The starting design was a 118-residue nanobody (VHH), modelled against a DUF3509 domain-containing protein from Pseudomonadaceae. It sat across two helical stretches of the target and the loop at its N-terminus.

Target sequence, possibly one domain of the protein: MTLTPDDIARLFELYLPDHACGVTRQEDGAFTLQFTHRSRHDVLTVPGLAASQLASAGLIKRLSLGLAEEFAAAARSHLAFRLA

Starting design: QWQLVESGGGLVQAGGSLRLSCTASGFIAILEIMGWYRQTAGNEREWVAFIHETGVEFYADSVKGRFTISRDNAKNTVYLQMNSLKPEDTAVYYCAAQEEDDPDYLHWGQGTPVTVSS

The two are predicted to dock like this:
């Protein structure tokens, strides 16, 4: 069962529809994920993911939900800082 | 509880077509992912294709352009249309499904044998 980088990216986009996802393999064999917000165009990068963390649709779903929470928290912190 | 029931396997000549079906029967949760694996004697099960509940399709490179996966969410049924079959496609084909609320667990059907003769 081997998901290609394109398959991985498409799965992330199912769960994170506000972001485009790019997947690249690092020299050490780990993966770097790059999320570009579709309307704001800001880029969020998640380096150093082992292939085993991306080996199934279920694992990608769980990571996507965690990232959605982190992205939302970061956006709230930025907004709160601006309004203070 | 609930089970996956496969059908449609058989013997076909190279270049021919088969359509596999798999239905989740019984009381079930939402099946977010449904798909197909295959296994030849002496080997691990090989992923073939899966389809998300939204209809987004994923294929192994070995079957792209020849196989088409589809699903009917109202019937909890997944289909695999296999065209341009080759002897190398000979295997037992297993339906698999993943519940929305249990993404780490894959349910399996009993398998349906497909033989492609030259």
């Amino acid at each position: 069962m081997t998901l290609t980088p394109d398959d991985i990216a498409r799965l992330f986009e199912l769960y994170l529809p506000d972001h485009a996802c790019g997947v690249t393999r690092q020299e050490d064999g780990a993966f770097t994920l790059q999320f570009t917000h579709r309307s704001r165009h800001d880029v969020l990068t998640v380096p150093g993911l082992a292939a085993s963390q991306l080996a199934s649709a279920g694992l990608i779903k769980r990571l996507s939900l965690g990232l959605a929470e982190e992205f939302a928290a970061a956006a709230r912190s930025h907004l709160a800082f601006r309004l203070a | 509880q609930w089970q996956l029931v496969e059908s449609g396997g058989g013997l076909v000549q190279a270049g021919g077509s088969l359509r596999l079906s798999c239905t989740a029967s019984g009381f079930i949760a939402i099946l977010e992912i449904m798909g197909w694996y295959r296994q030849t004697a002496g080997n691990e099960r090989e992923w073939v294709a899966f389809i998300h509940e939204t209809g987004v399709e994923f294929y192994a490179d070995s079957v792209k352009g020849r196989f088409t996966i589809s699903r009917d969410n109202a019937k909890n049924t997944v289909y695999l249309q296999m065209n341009s079959l080759k002897p190398e496609d000979t295997a037992v084909y297993y339906c698999a499904a993943q519940e929305e609320d249990d993404p780490d667990y894959l349910h399996w059907g009993q398998g349906t044998p497909v033989t492609v003769s030259s």

Residues are numbered sequentially along each chain, not by an antibody scheme. In the binder's CDR2, Phe50, His52, Val56 and Phe58 covered a hydrophobic patch around target Leu11 and Leu14. Binder Glu32 in CDR1 and Asp104 in CDR3 formed salt bridges with target Lys61 and Arg62 respectively, while framework Trp47 rested on target Met1. All structures and shifts in binding were computed predictions, not laboratory measurements.

## Trial 1: positions 33, 57 and 58

The changes were p.Ile33Leu, p.Glu57Ala and p.Phe58Arg. Binder Ile33 had grazed target Ala57, Glu57 had made a backbone hydrogen bond with target Arg10, and Phe58 had lain against target Asp7, Arg10, Leu11 and Leu14. The binder bearing these changes was predicted to engage the target far less tightly than the starting design, which remained the running best. No reliable pose emerged, plausibly because a charged arginine suited the leucine patch poorly, although its effect was not isolated.

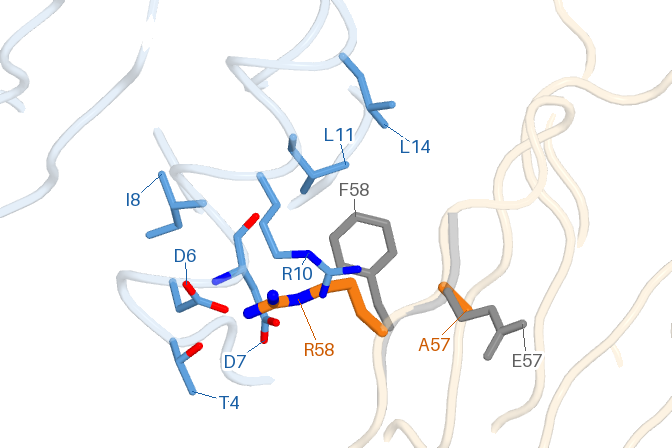
Changes p.Phe58Arg and p.Glu57Ala overlaid on the earlier pose near target Asp7, Arg10, Leu11 and Leu14, with old side chains gray, new ones orange and target residues blue. The close-ups each come from a single predicted structure, whose polar contacts are dashed; the description keeps to bonds found in a majority of the models.

## Trial 2: positions 98 and 100

This trial paired p.Gln98Tyr with p.Glu100Asp in CDR3, where Gln98 had brushed target Gly58 and Glu100 had shared a backbone hydrogen bond with target Lys61. The predicted affinity trailed that of the running best. Binder Tyr98 settled against target Gly58 and Phe50 against target Ala57, but Asp100 held no steady contact. Losing the hydrogen bond may have outweighed the added packing.

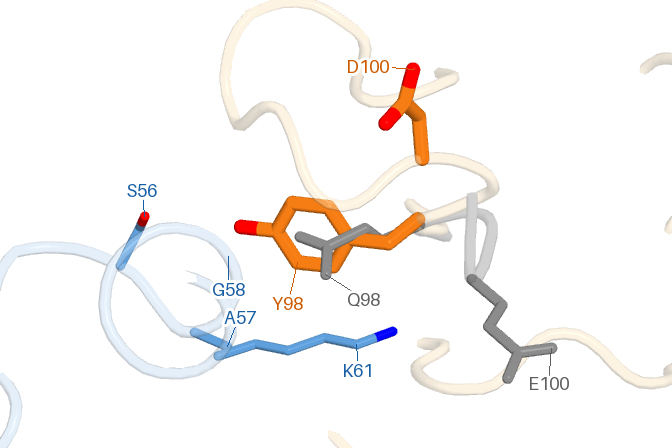
Changes p.Gln98Tyr and p.Glu100Asp beside target Ala57, Gly58 and Lys61.

## Trial 3: positions 56 and 98

Here p.Val56Thr replaced a valine resting on target Leu14, and p.Gln98Leu replaced the glutamine near target Gly58. The variant was expected to leave the binder far less able to bind. It could not be placed with confidence. A hydroxyl beside the target's leucine may have been unfavorable, but either change could have been responsible.

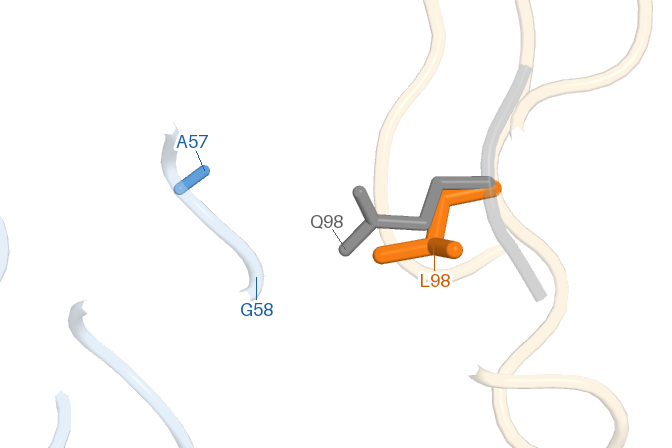
Change p.Gln98Leu overlaid on the earlier pose near target Ala57 and Gly58.

## Trial 4: positions 50, 57 and 98

Changes p.Phe50Trp, p.Glu57Tyr and p.Gln98Val replaced residues that had, respectively, leaned on target Leu11, bonded through backbone with target Arg10 and skimmed target Gly58. This binder was modelled as engaging far less tightly than the running best. Its position was uncertain, so crowding by the larger CDR2 side chains was only a possible explanation.

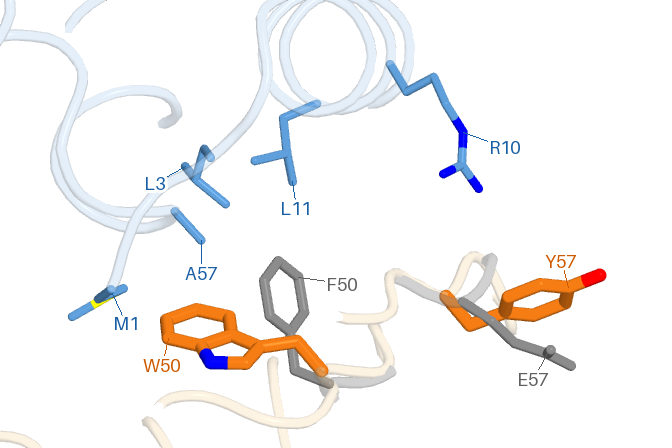
Changes p.Phe50Trp and p.Glu57Tyr superimposed on the earlier pose near target Met1, Arg10 and Leu11.

## Trial 5: positions 32 and 98

Next, p.Glu32Tyr accompanied p.Gln98Val. Binder Glu32 had hydrogen-bonded to target Tyr15 and paired with target Lys61, whereas Gln98 had scarcely reached target Gly58. The computed affinity fell far below that of the running best, with no dependable pose. Removing the acid opposite the lysine was a likely cost, though the valine may have contributed.

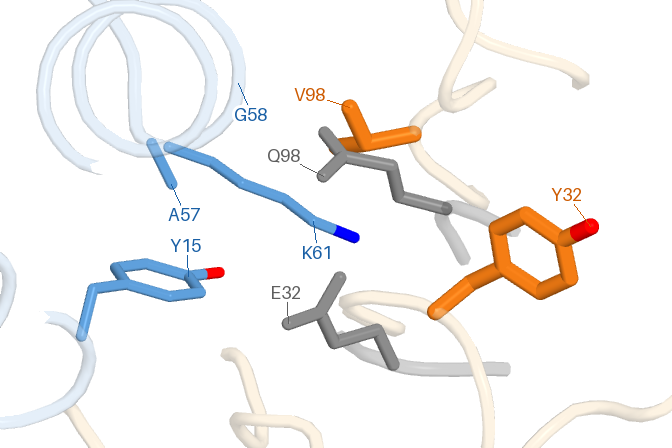
Changes p.Glu32Tyr and p.Gln98Val with target Tyr15, Gly58 and Lys61.

## Trial 6: positions 58 and 98

Change p.Phe58Lys removed the ring covering target Leu11 and Leu14, and p.Gln98Thr altered the light contact with target Gly58. The pair was predicted to leave the binder far less able to bind. No convincing placement was found. As in trial 1, the result was consistent with the leucines disfavoring a charge in place of that ring.

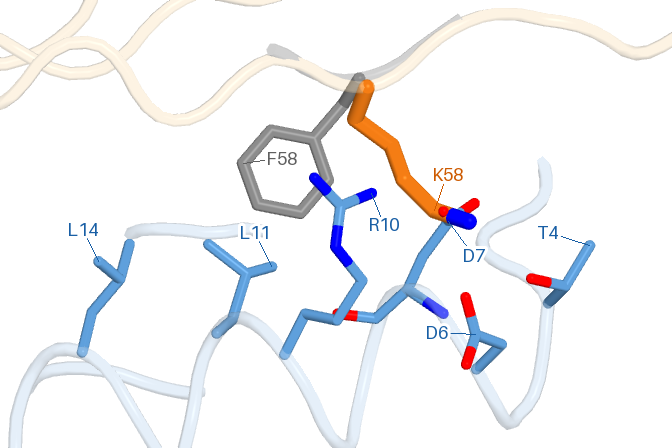
Change p.Phe58Lys overlaid on the earlier pose near target Arg10, Leu11 and Leu14.

## Trial 7: positions 28 and 98

This trial combined p.Ile28Val, at a CDR1 site without steady target contact, and p.Gln98Tyr, beside target Gly58. The resulting binder was expected to engage less tightly than the running best. Its Tyr98 only skimmed target Ser56, Ala57 and Gly58, and Val28 gained nothing. The contacts did not explain the decline.

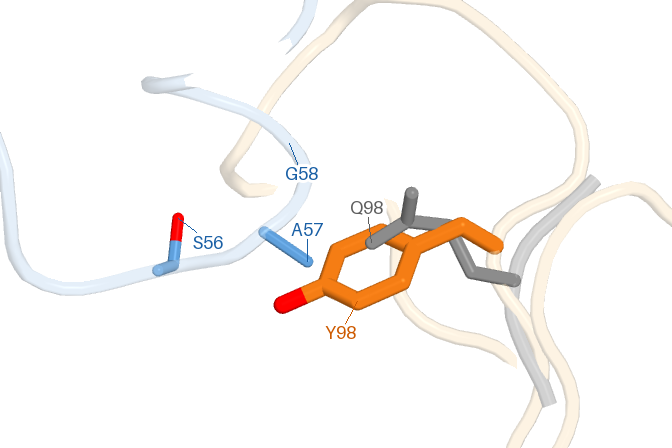
Change p.Gln98Tyr beside target Ser56, Ala57 and Gly58.

## Trial 8: position 54

The single change p.Thr54Trp enlarged a CDR2 residue that had just reached target Leu14. The affinity it conferred was predicted to trail that of the running best. The tryptophan did lie against the leucine, so added packing was not enough, and the reason for the loss remained unclear.

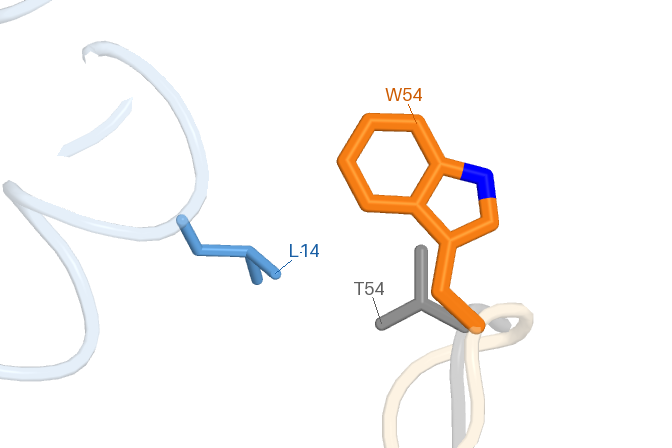
Change p.Thr54Trp beside target Leu14.

## Trial 9: position 33

Change p.Ile33Glu put an acid where isoleucine had grazed target Ala57. The variant was modelled as less able to bind than the running best. Binder Glu33 hydrogen-bonded to target Tyr15, His52 took over from Glu32 in packing against that tyrosine, and Phe50 met target Ala57. Stripping water from a carboxylate near hydrophobic residues may have cost more than the bond returned.

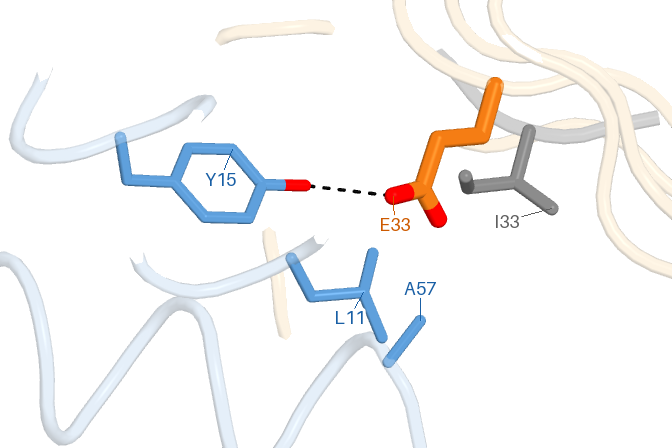
Change p.Ile33Glu among target Leu11, Tyr15 and Ala57.

## Trial 10: positions 29 and 32

In CDR1, p.Ala29Pro altered a residue with no steady contact, and p.Glu32Asp shortened the acid bonded to target Tyr15 and Lys61. The binder bearing both was predicted to engage more tightly and became the running best. Its Asp32 kept the hydrogen bond and salt bridge, Gln98 gained a hydrogen bond to the backbone of target Gly58, and Trp47 reached target Thr2. The proline made no lasting contact but may have stiffened the loop; neither change could be credited alone.

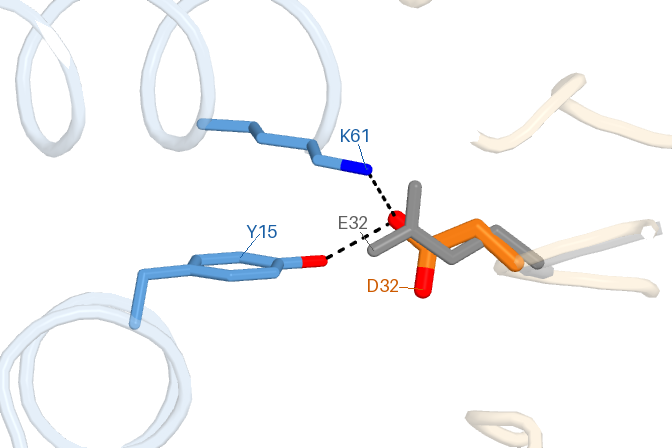
Change p.Glu32Asp beside target Tyr15 and Lys61.

## Trial 11: positions 54 and 59

Changes p.Thr54Val and p.Tyr59Phe removed hydroxyls from residues that had lightly touched target Leu14 and Asp7, respectively. The computed affinity lagged far behind that of the running best. Those light contacts persisted, but binder Val56 and Phe58 lost their packing against target Leu14, and Asp32 lost its hydrogen bond to target Tyr15. New contacts from His52 to target Tyr15 and Pro103 to target Gly58 apparently did not compensate. One or both hydroxyls may have helped position CDR2.

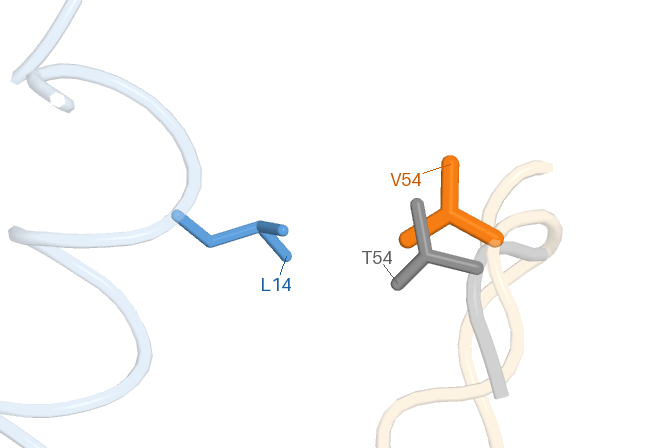
Change p.Thr54Val beside target Leu14.

## Trial 12: positions 52 and 104

Here p.His52Tyr enlarged a ring lying on target Leu14, and p.Asp104Gln neutralized the partner of target Arg62. Together they were expected to leave the binder far less able to bind. No pose was trustworthy, and either crowding or the missing charge could have been the cause.

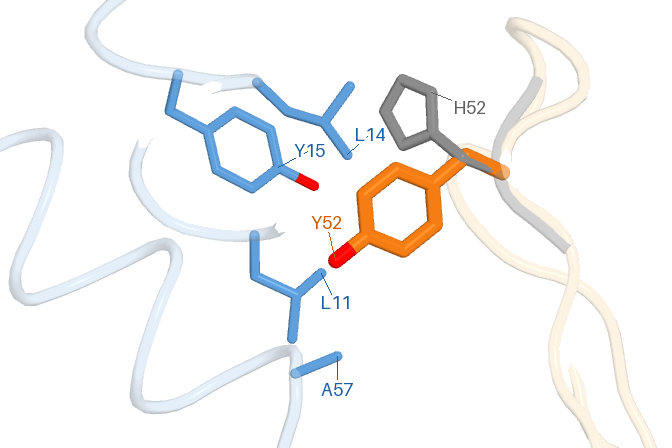
Change p.His52Tyr superimposed on the earlier pose near target Leu11, Leu14 and Tyr15.

## Trial 13: positions 32, 58 and 98

Changes p.Asp32Tyr, p.Phe58Met and p.Gln98Thr replaced the acid facing target Tyr15 and Lys61, the ring over the target's leucines, and the glutamine bonded to target Gly58. This binder was predicted to engage far less tightly than the running best. It adopted a different pose, with Tyr32 hydrogen-bonded to target Ser77, Met58 against target Asp42 and His78, and Thr98 against target Phe81. The move suggested that too little remained to hold it at the original site.

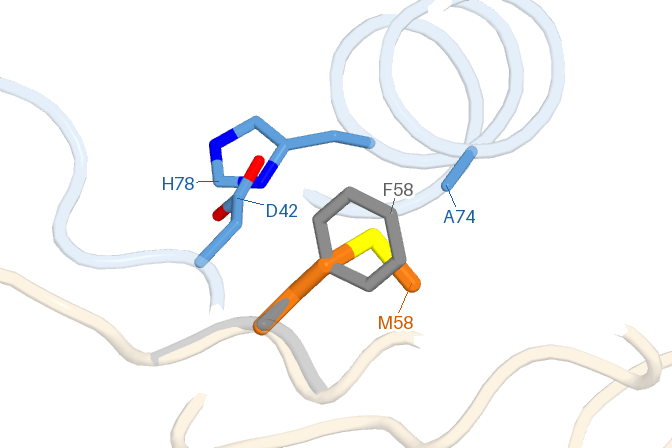
Change p.Phe58Met near target Asp42, Ala74 and His78, with the old binder overlaid on the new pose.

## Trial 14: positions 32, 57 and 59

This trial combined p.Asp32Phe, p.Glu57Lys and p.Tyr59His. Binder Asp32 had held target Tyr15 and Lys61, Glu57 had bonded with target Arg10, and Tyr59 had brushed target Asp7. The modelled affinity fell far short of that of the running best. Binder Lys57 kept the backbone bond, but Phe32 and His59 had no steady contact. Although Ile33 and His52 gained contacts with target Ala57 and Tyr15 respectively, CDR3 lost its bonds to target Lys61 and Arg62. Removing acids and adding a lysine probably weakened attraction to that basic patch.

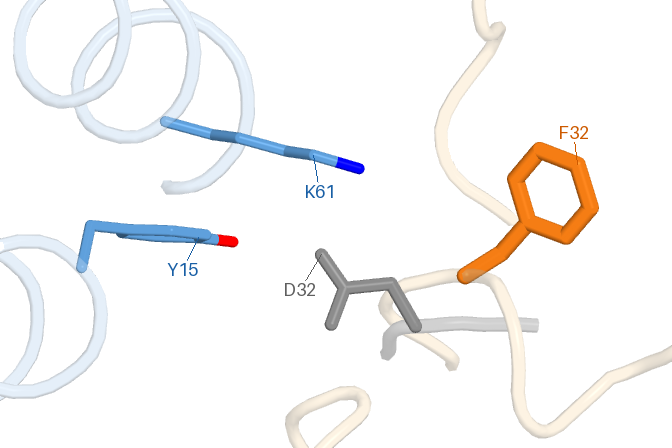
Change p.Asp32Phe with target Tyr15 and Lys61.

## Trial 15: position 104

On its own, p.Asp104Gly removed the side chain paired with target Arg62. It was predicted to leave the binder far less able to bind. The glycine only grazed target Gly58 and Arg62, and binder Trp47 lost its packing against target Thr2. Binder Pro103 gained a backbone hydrogen bond with target Arg62 and Ile33 settled on target Ala57, but these seemed poor substitutes for the salt bridge. Glycine may also have loosened the loop.

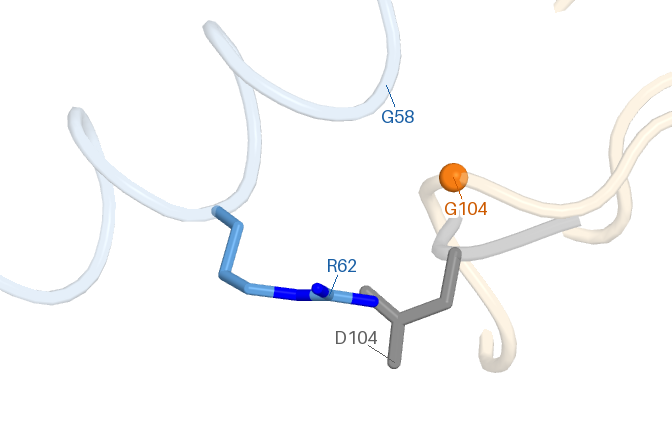
Change p.Asp104Gly beside target Gly58 and Arg62.

## Trial 16: position 32

Change p.Asp32Ser substituted a small, neutral side chain for the acid bonded to target Tyr15 and Lys61. The binder bearing it was expected to engage far less tightly than the running best, and it could not be reliably placed. Since serine can still hydrogen-bond, this isolated change pointed to a need for the carboxylate's charge or reach.

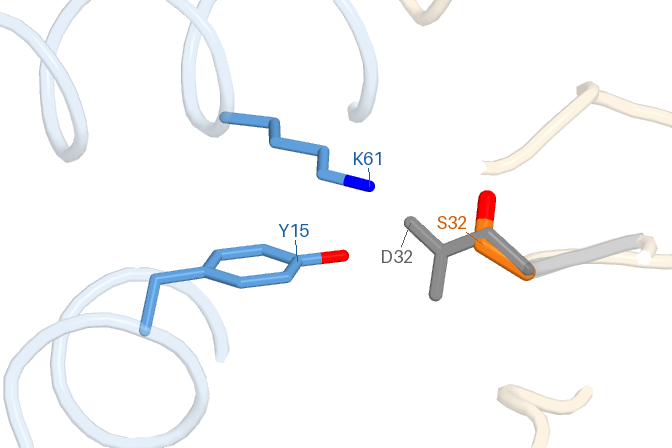
Change p.Asp32Ser overlaid on the earlier pose near target Tyr15 and Lys61.

## Trial 17: positions 33, 98 and 100

The changes were p.Ile33Met, p.Gln98Tyr and p.Glu100Asp. Binder Ile33 had skimmed target Tyr15 and Ala57, while Gln98 and Glu100 had made hydrogen bonds involving backbone with target Gly58 and Lys61, respectively. The predicted affinity exceeded that of the running best, and all three changes were carried forward.

Binder Asp100 kept the backbone bond and added a salt bridge to target Lys61, Tyr98 lay against target Gly58, and Met33 lightly touched target Leu11, Leu14, Tyr15 and Ala57. Binder Asp32, His52 and Pro103 gained packing against target Lys61, Tyr15 and Gly58, respectively. The same CDR3 pair had lost in trial 2, so its value probably depended on Met33, the CDR1 changes from trial 10, or both.

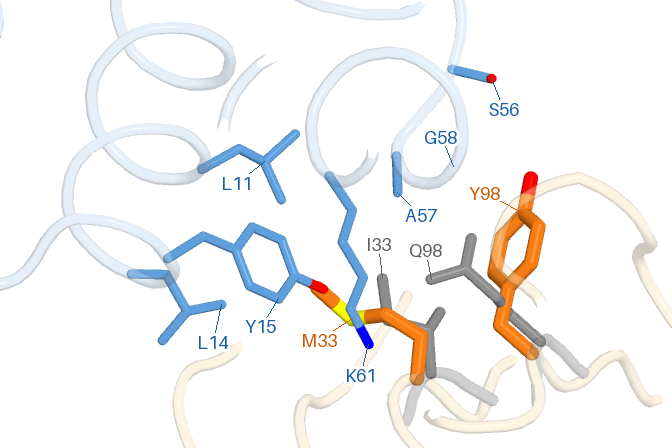
Changes p.Gln98Tyr and p.Ile33Met among target Leu11, Leu14, Tyr15, Ala57 and Gly58.

## Trial 18: position 105

Change p.Tyr105Thr replaced a CDR3 residue that had no steady target contact. The variant was computed to be better able to bind and became the running best. The threonine made no steady contact either, so the contacts left the gain unexplained; an effect on loop shape beside binder Asp104 was possible.

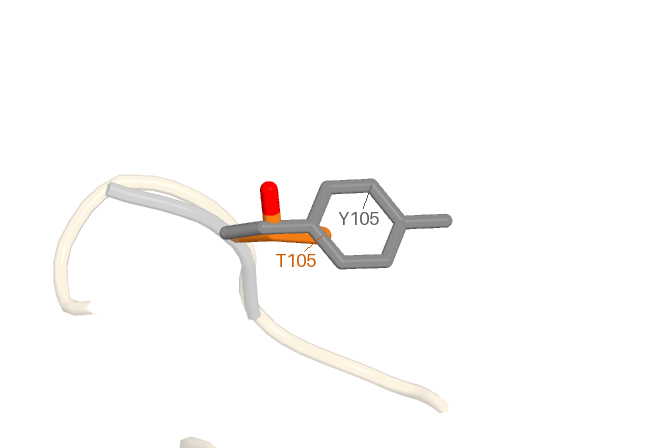
Change p.Tyr105Thr, with no target residue near enough to be drawn.

## The final design

The best design overall came from trial 18 and carried p.Ala29Pro, p.Glu32Asp, p.Ile33Met, p.Gln98Tyr, p.Glu100Asp and p.Tyr105Thr. Its predicted binding was far better than that of the start, and its interface was modelled with confidence.

Final design: QWQLVESGGGLVQAGGSLRLSCTASGFIPILDMMGWYRQTAGNEREWVAFIHETGVEFYADSVKGRFTISRDNAKNTVYLQMNSLKPEDTAVYYCAAYEDDDPDTLHWGQGTPVTVSS

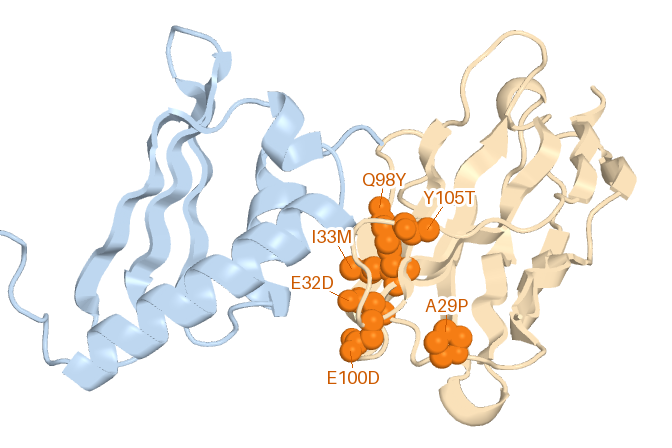
The whole final complex, with the target pale blue, the binder pale orange and side chains that differ from the start shown as orange spheres.

## What the target favored

The predictions favored acids facing target Lys61 and Arg62. Binder Asp32 linked target Tyr15 and Lys61, Asp100 paired with the same lysine, and Asp104 paired with target Arg62. Every variant lacking an acid at binder position 32 or 104 fared far worse, including single changes at each.

Over target Leu11 and Leu14, they favored retaining the binder's Phe58, Val56 and His52, a largely nonpolar cover flanked by the backbone bond between Glu57 and target Arg10. In the final model, binder Tyr98 and Pro103 covered target Gly58, where the absence of a side chain allowed a close approach, and Trp47 and Phe50 rested on target Met1.

The predictions argued against glutamate at binder position 33 and tryptophan at 54. Less directly, because the changes came in combination, they disfavored a positive charge at 58, larger rings at 50 or 52, and removing the hydroxyls at 54 and 59 together. They favored Tyr98 and Asp100 only alongside the altered CDR1, suggesting that the two loops facing target Lys61 are best tuned together.